Researcher: The target is a plasmid stabilization system protein from Planctomycetia, possibly just one domain of it: MSFRLNVTNRARDDITRNASWWAENHSLDEALTWYDSVYDQLNELLAFPESHGLAAENDAFPYELREKLVGGKKRTYRAIFTIEGAEIRVLTIRRAAQRAITPDDA
The starting design is a 75-residue minibinder: KKKKKKKKKKKKLKKKFKKLLKEAKKLLEENDDDDEEAEYIRRAAKFGSGLLRLGNFDGLKKVIQVLENYIQKRQ

The predicted pose of the binder on its target:
């Protein structure tokens, strides 16, 4: 419980944008369920943030990047985050098929 | 003409959402935090605020409907 979670504006916008896909392609109820589940899954980082593996982009960044799979089996997303001291900073939420992020993206 | 009508629709939706959000928040303050419907409405309100920020008015219409239904049930 020594960590605090910082979901950046970029990551929050990514979550909302992806939830709107659920609303458009399924239903508002499913979109809200997905939306809530993603935030719950991000909060799970508070327990053991270093148990999550390094992101594929890690070597391109000047700091350590990690990833957690979120969303669910139907449509899986990568929550890309870094740990700085007691802060867990979620930089972005991306689909697995999206291009690798770069430091300029973060 | 088309552009002006579309811009007026978006402004009207934004105003309606903000009004409904204020009314819904007022009702939510009167309810038990363990109420499943109240929690659903809190999540819808948060999502709607995000949609407005992104300018996703198609999605915002869906949230507006949910908030309207909640408020109507309480009156």
């Amino acid at each position: 419980m020594s960590f605090r979670l910082n979901v950046t504006n970029r990551a929050r916008d990514d979550i909302t944008r992806n939830a709107s896909w659920w609303a458009e392609n399924h239903s508002l109820d499913e979109a809200l369920t997905w939306y809530d589940s993603v935030y719950d899954q991000l909060n799970e980082l508070l327990a053991f943030p270093e148990s999550h593996g390094l992101a594929a982009e890690n070597d391109a960044f000047p700091y350590e990047l990690r990833e957690k799979l979120v969303g669910g089996k139907k449509r899986t997303y990568r929550a890309i985050f870094t740990i700085e001291g007691a802060e867990i900073r979620v930089l972005t939420i991306r689909r697995a098929a999206q291009r690798a992020i770069t430091p300029d993206d973060a | 003409k088309k552009k002006k009508k579309k811009k007026k629709k978006k402004k009207k939706l934004k105003k309606k959402f903000k009004k409904l959000l204020k009314e819904a928040k007022k009702l939510l303050e009167e309810n038990d935090d363990d109420d499943e419907e109240a929690e659903y409405i809190r999540r819808a309100a948060k999502f709607g605020s995000g949609l407005l920020r992104l300018g996703n008015f198609d999605g915002l219409k869906k949230v507006i409907q949910v908030l309207e239904n909640y408020i109507q049930k309480r009156q």
How does it sit?

Modeller: All structures here, and every gain or loss in binding, are computed and remain unchecked by experiment. The binder's second helix lies against a helical site on the target. Binder Phe47 nestles among target Thr16, Ala19, Ser20, Leu28, Leu32 and Tyr35. On one side, binder Tyr40 covers target Asp29 and Leu32, and binder Arg43 forms a salt bridge with target Asp36. On the other, binder Arg53 pairs with target Asp13.

Researcher: Treating that as the incumbent, our best so far, what do the binder substitutions Tyr40Ile/Leu54Phe do?

Modeller: They are expected to reduce affinity sharply. Tyr40 loses its ring, and Leu54, which rests against target Asp13, Thr16 and Arg17, becomes bulkier. The candidate cannot be placed reliably, so its contacts offer no explanation.

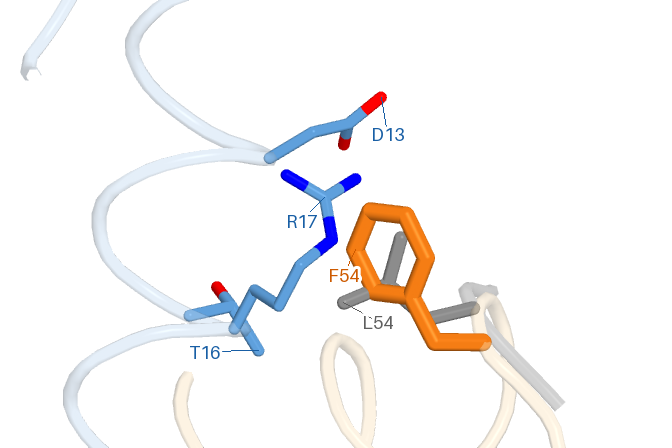
Leu54Phe laid onto the earlier pose by target Asp13, Thr16 and Arg17, with the old side chain gray, the new one orange and target residues blue. Dashes in these pictures mark polar contacts in a single prediction; the description keeps to bonds found in a majority of the models.

Researcher: What about Lys46Gln/Leu51Gly?

Modeller: Predicted affinity stays about level. Gln46 gives up lysine's contact with target Tyr35, and Gly51 only grazes target Thr16, which leucine covered. Those contacts appear dispensable, or are offset by new ones elsewhere. The incumbent stays.

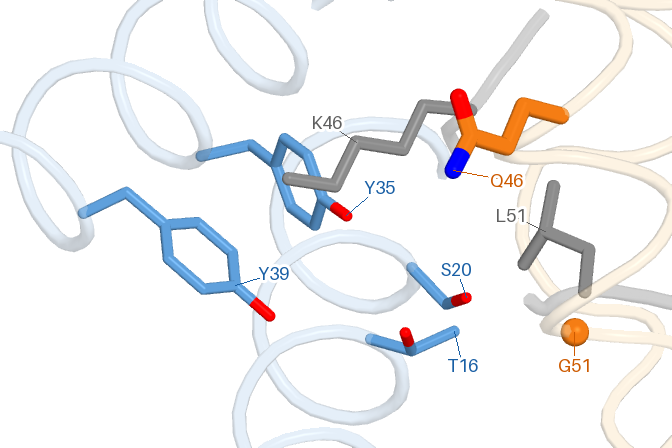
Lys46Gln/Leu51Gly with target Thr16, Ser20 and Tyr35.

Researcher: And Arg53Tyr/Leu54His?

Modeller: A large reduction in affinity is expected. No dependable binding arrangement emerges. Tyrosine cannot replace arginine's charge opposite target Asp13, and histidine is more polar than leucine, so either could contribute.

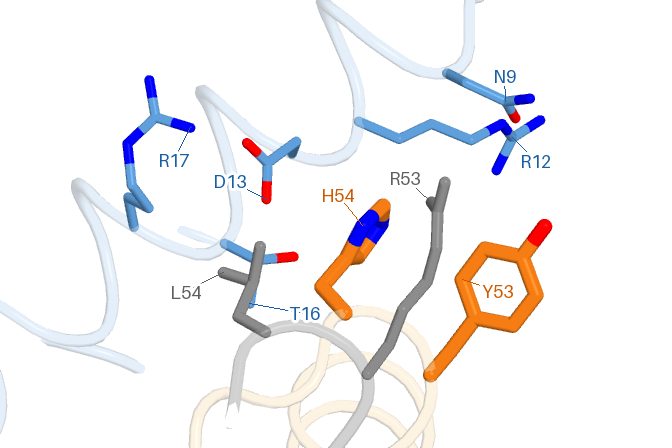
Arg53Tyr/Leu54His beside target Asp13, Thr16 and Arg17.

Researcher: How does Lys14His/Asn56Gln fare?

Modeller: This candidate is expected to enhance affinity and becomes the incumbent. Binder position 14 stays off the interface. In the loop, Gln56 keeps asparagine's hydrogen bond to target Ser20 and also leans against that residue. The longer amide plausibly fits better, though its effect is not isolated.

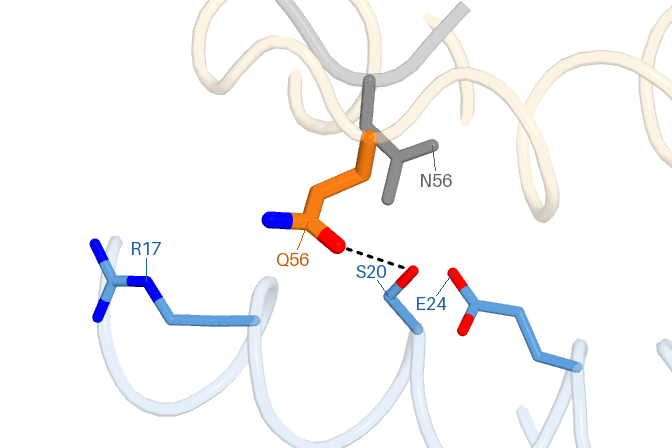
Asn56Gln near target Arg17, Ser20 and Glu24.

Researcher: What happens with Phe47Tyr/Leu51Thr?

Modeller: Expected affinity falls steeply. Tyr47 gains a hydrogen bond to target Ser20 but loses phenylalanine's contacts with target Ala23 and Ala31, while Thr51 scarcely reaches Ser20, where leucine rested. Since glycine was tolerated at 51, lost bulk alone is an unlikely cause. Adding hydroxyls to a largely nonpolar patch may be the cost.

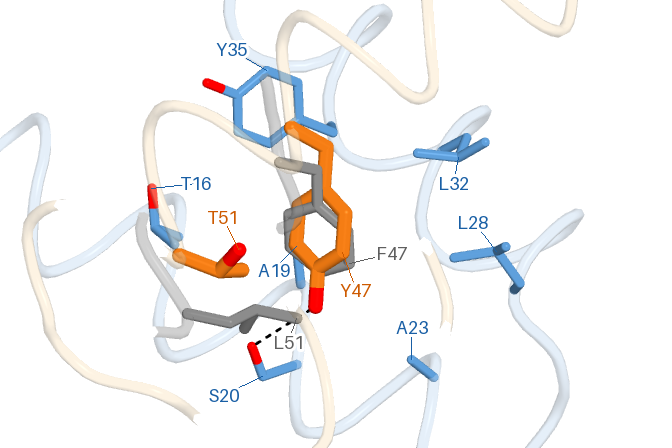
Phe47Tyr/Leu51Thr among target Thr16, Ser20, Leu32 and Tyr35.

Researcher: And Lys1Asn/Arg53Ala?

Modeller: That pair is expected to reduce affinity. Binder position 1 is away from the target either way. Alanine removes the salt bridge to target Asp13, and binder Gln56 loses its hydrogen bond, so weaker polar anchoring seems the likely cause.

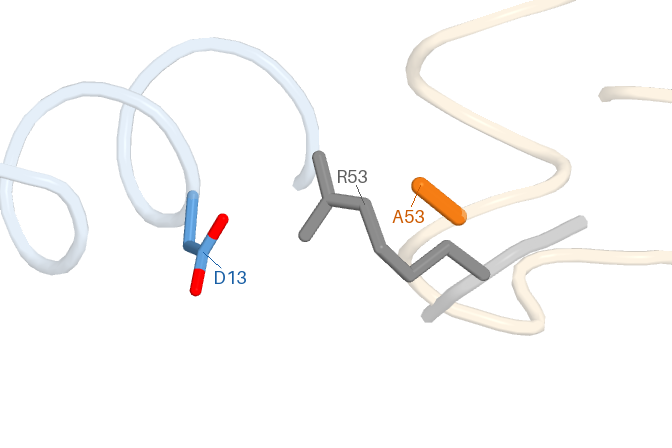
Arg53Ala opposite target Asp13.

Researcher: What follows from Tyr40Phe/Arg43Leu?

Modeller: Affinity is expected to drop heavily. Phe40 lacks the hydroxyl that hydrogen-bonds to target Asp29. Leu43 abandons both the salt bridge to target Asp36 and a hydrogen bond to the backbone of target Leu32. The binder settles differently, with Phe40 against target Ala19, Leu32 and Tyr35, suggesting that those polar links hold it in register.

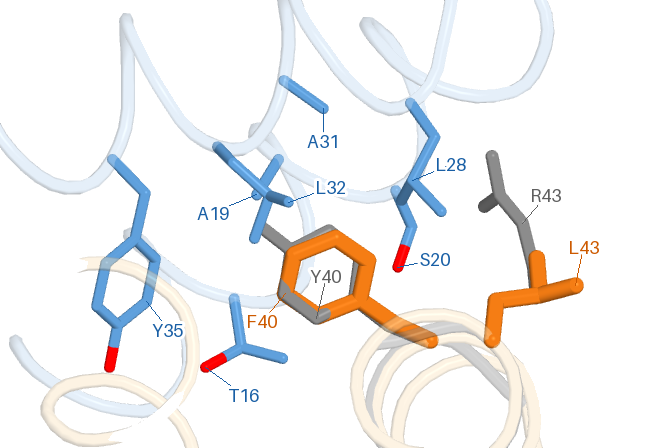
Tyr40Phe/Arg43Leu, with the old binder laid onto the new pose, near target Ala19, Leu32 and Tyr35.

Researcher: How about Phe47Met/Leu54Glu?

Modeller: Little change in affinity is expected, and the incumbent stands. Met47 covers less than the ring did but still meets target Ala31, Leu32 and Tyr35. Glu54 replaces a nonpolar side chain with a like charge beside target Asp13, and binder Arg53 loses its salt bridge. New contacts with target Arg12, Thr16 and Leu32 may compensate.

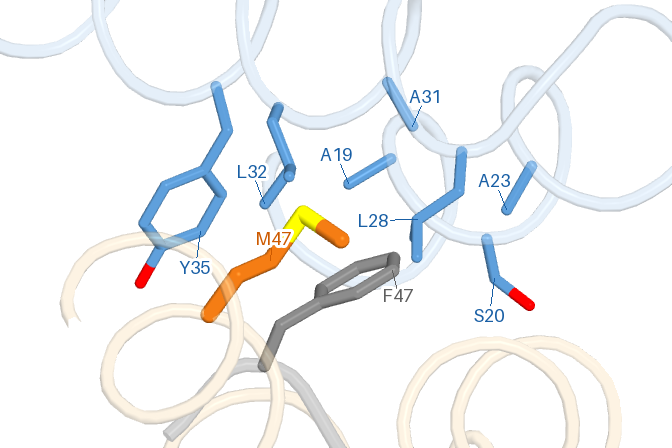
Phe47Met against target Ala31, Leu32 and Tyr35.

Researcher: What of Arg43Asn/Lys62Gln?

Modeller: The prediction is reduced affinity. Asn43 hydrogen-bonds to target Asp36, but has neither arginine's charge nor its link to the target backbone. On the third helix, Gln62 loses lysine's hydrogen bond to the backbone of target Ala23. The binder moves, perhaps because shorter, neutral side chains tether it less well.

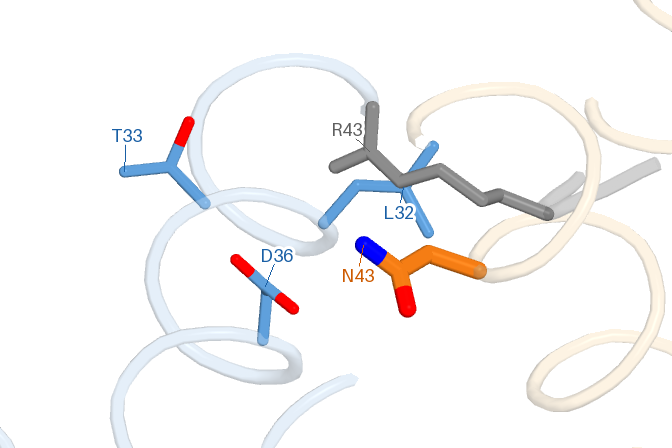
Arg43Asn by target Leu32, Thr33 and Asp36.

Researcher: And Ala44Met/Val66Leu?

Modeller: These are expected to reduce affinity greatly. Met44 presses on target Leu32, which alanine only brushed, while Leu66 loses valine's contact with target Leu28. Binder Tyr40, Arg43 and Phe47 all shed contacts, so the added bulk may crowd them out of place.

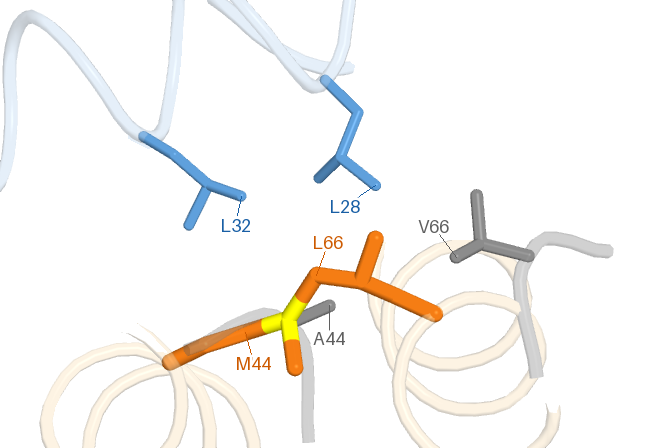
Ala44Met/Val66Leu near target Leu28 and Leu32.

Researcher: What does Gly50Pro/Val63Ile give?

Modeller: A large expected loss of affinity. Pro50 meets target Thr16 more fully than glycine did, and Ile63 keeps valine's contact with target Leu28, but binder Phe47 loses target Thr16 and Ala31. Proline lacks the backbone hydrogen a helix needs, so it may distort the main binding helix.

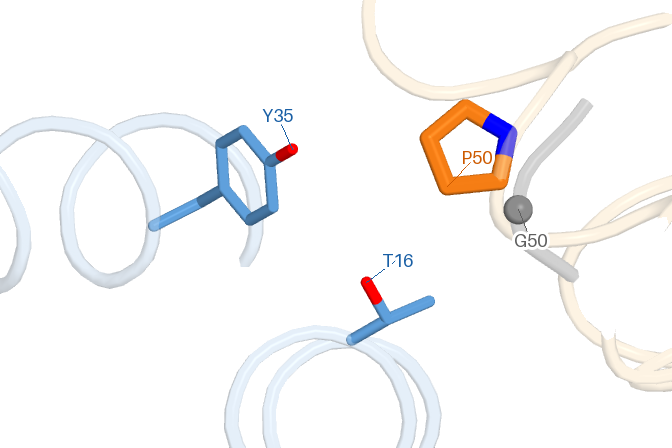
Gly50Pro with target Thr16 and Tyr35.

Researcher: How does Tyr40Trp/Gln56Phe compare?

Modeller: Its predicted affinity is much lower. Trp40 still hydrogen-bonds to target Asp29 and now reaches target Leu28. Phe56 lies against target Arg17 and Ser20 but cannot make glutamine's hydrogen bond. That may hurt, though the contacts hardly explain so large a decline.

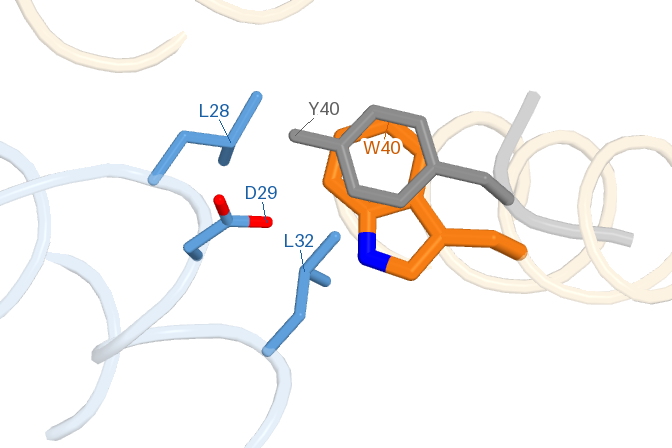
Tyr40Trp beside target Leu28, Asp29 and Leu32.

Researcher: And Tyr40Lys/Leu54Lys?

Modeller: Affinity is expected to suffer badly. The model finds no trustworthy placement. Lysines might seem suited to target Asp29 and Asp13, but they may be poor replacements for a ring over target Leu32 and a leucine beside positively charged target Arg17.

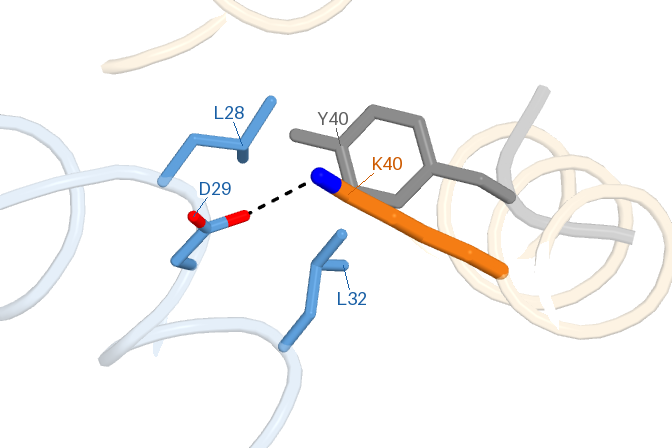
Tyr40Lys near target Leu28, Asp29 and Leu32.

Researcher: What about Tyr40Ser/Val63Ala?

Modeller: The pair is expected to reduce affinity severely. Where this binder sits is uncertain. Serine keeps a hydroxyl without tyrosine's reach, and alanine trims a contact with target Leu28, so both probably leave nonpolar target surface uncovered.

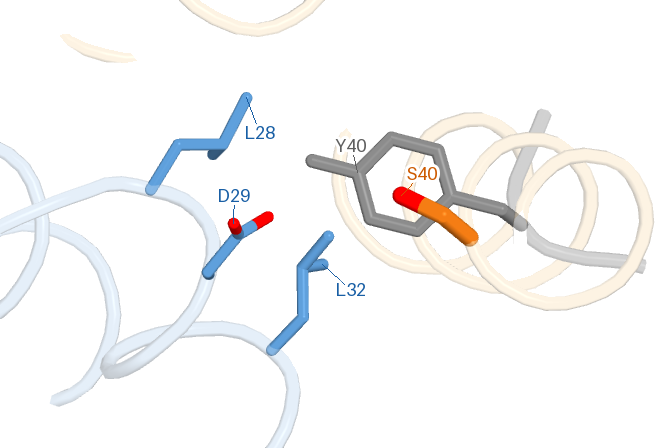
Tyr40Ser with target Leu28, Asp29 and Leu32.

Researcher: How does Val66Ala/Gln72Lys do?

Modeller: Enhanced affinity is expected, making this the new incumbent. Ala66 only skims target Leu28, where valine rested, and binder position 72 stays clear of the target. Binder Tyr40 now reaches Leu28, and binder Leu51 meets target Thr16. A smaller residue may let the second helix settle closer, consistent with the poor showing of the Leu66 candidate.

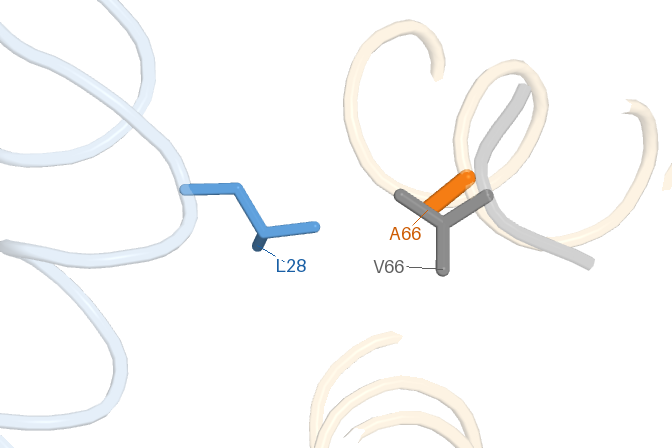
Val66Ala next to target Leu28.

Researcher: And Gln56Glu/Asp58Glu?

Modeller: Expected affinity is essentially unchanged, so neither is kept. Glu56 hydrogen-bonds to target Ser20, which glutamine only touches in the incumbent, and reaches target Arg17. Glu58 still contacts target Glu24, without aspartate's close approach of like charges. The contacts do not explain why these apparent gains bring no benefit.

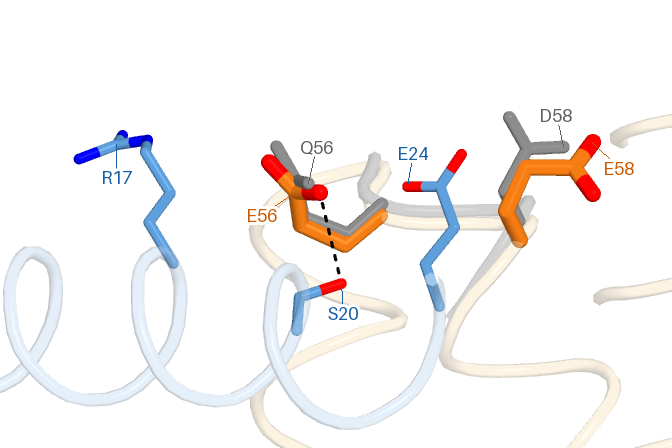
Gln56Glu/Asp58Glu by target Arg17, Ser20 and Glu24.

Researcher: What comes of Arg43Phe/Lys62Glu?

Modeller: It is expected to reduce affinity drastically. No convincing complex is predicted. Phenylalanine cannot pair with target Asp36, and glutamate cannot donate lysine's hydrogen bond to the backbone of target Ala23. Removing positive charge near this acidic surface is probably costly.

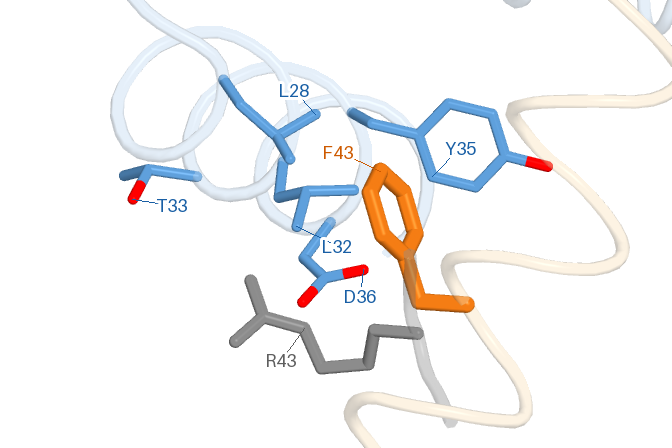
Arg43Phe laid onto the earlier pose near target Leu32, Tyr35 and Asp36.

Researcher: And Lys10Asn/Phe47Leu?

Modeller: This candidate is expected to enhance affinity and takes over as incumbent. Binder position 10 is outside the interface. Leu47 retains target Ala19, Leu32 and Tyr35 but lets go of target Thr16, Leu28 and Ala31, and binder Lys62 loses its hydrogen bond. The contacts alone do not account for the gain, though a compact nonpolar side chain may fit more comfortably.

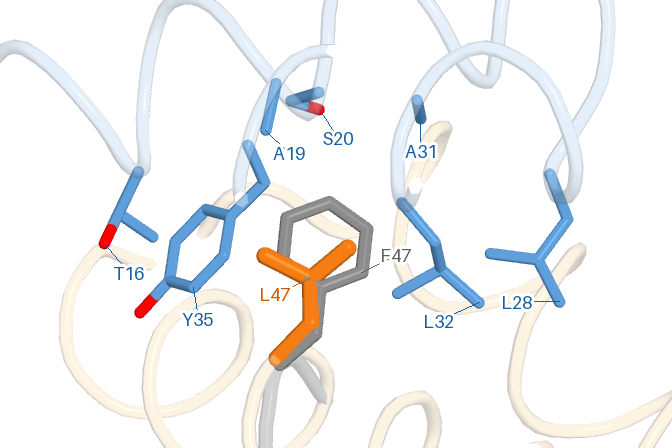
Phe47Leu among target Ala19, Leu32 and Tyr35.

Researcher: Which design is best overall?

Modeller: That incumbent, which carries Lys10Asn/Lys14His/Phe47Leu/Asn56Gln/Val66Ala/Gln72Lys. It has a confidently modelled interface and is expected to enhance affinity greatly over the start.
Its sequence is: KKKKKKKKKNKKLHKKFKKLLKEAKKLLEENDDDDEEAEYIRRAAKLGSGLLRLGQFDGLKKVIQALENYIKKRQ

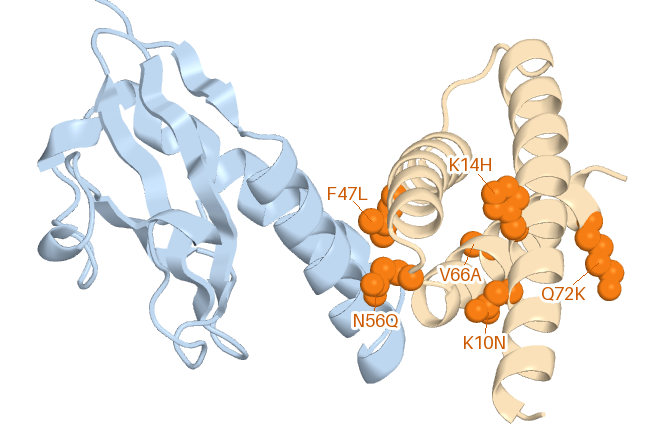
The whole final complex, with the target pale blue, the binder pale orange and the substituted side chains as orange spheres.

Researcher: So what does this target want from a binder?

Modeller: The predictions favor a nonpolar center flanked by polar anchors, although paired substitutions leave individual credit uncertain. Binder position 47 suits leucine against target Ala19, Leu32 and Tyr35. Tyr40 supplies a ring over target Leu28 and Leu32 and a hydroxyl for Asp29, while Arg43 pairs with target Asp36 and bonds to the backbone of Leu32. Every candidate replacing Tyr40 or Arg43 is predicted to bind more weakly.

They also favor Arg53 opposite target Asp13, leucines at binder positions 51 and 54 by target Thr16, a hydrogen-bonding side chain such as glutamine at 56 for target Ser20, and a small residue at 66. They argue against extra bulk at 44 and 66, hydroxyls at 47 and 51, proline within the binding helix, and giving up the binder's positive charges at 43 and 62.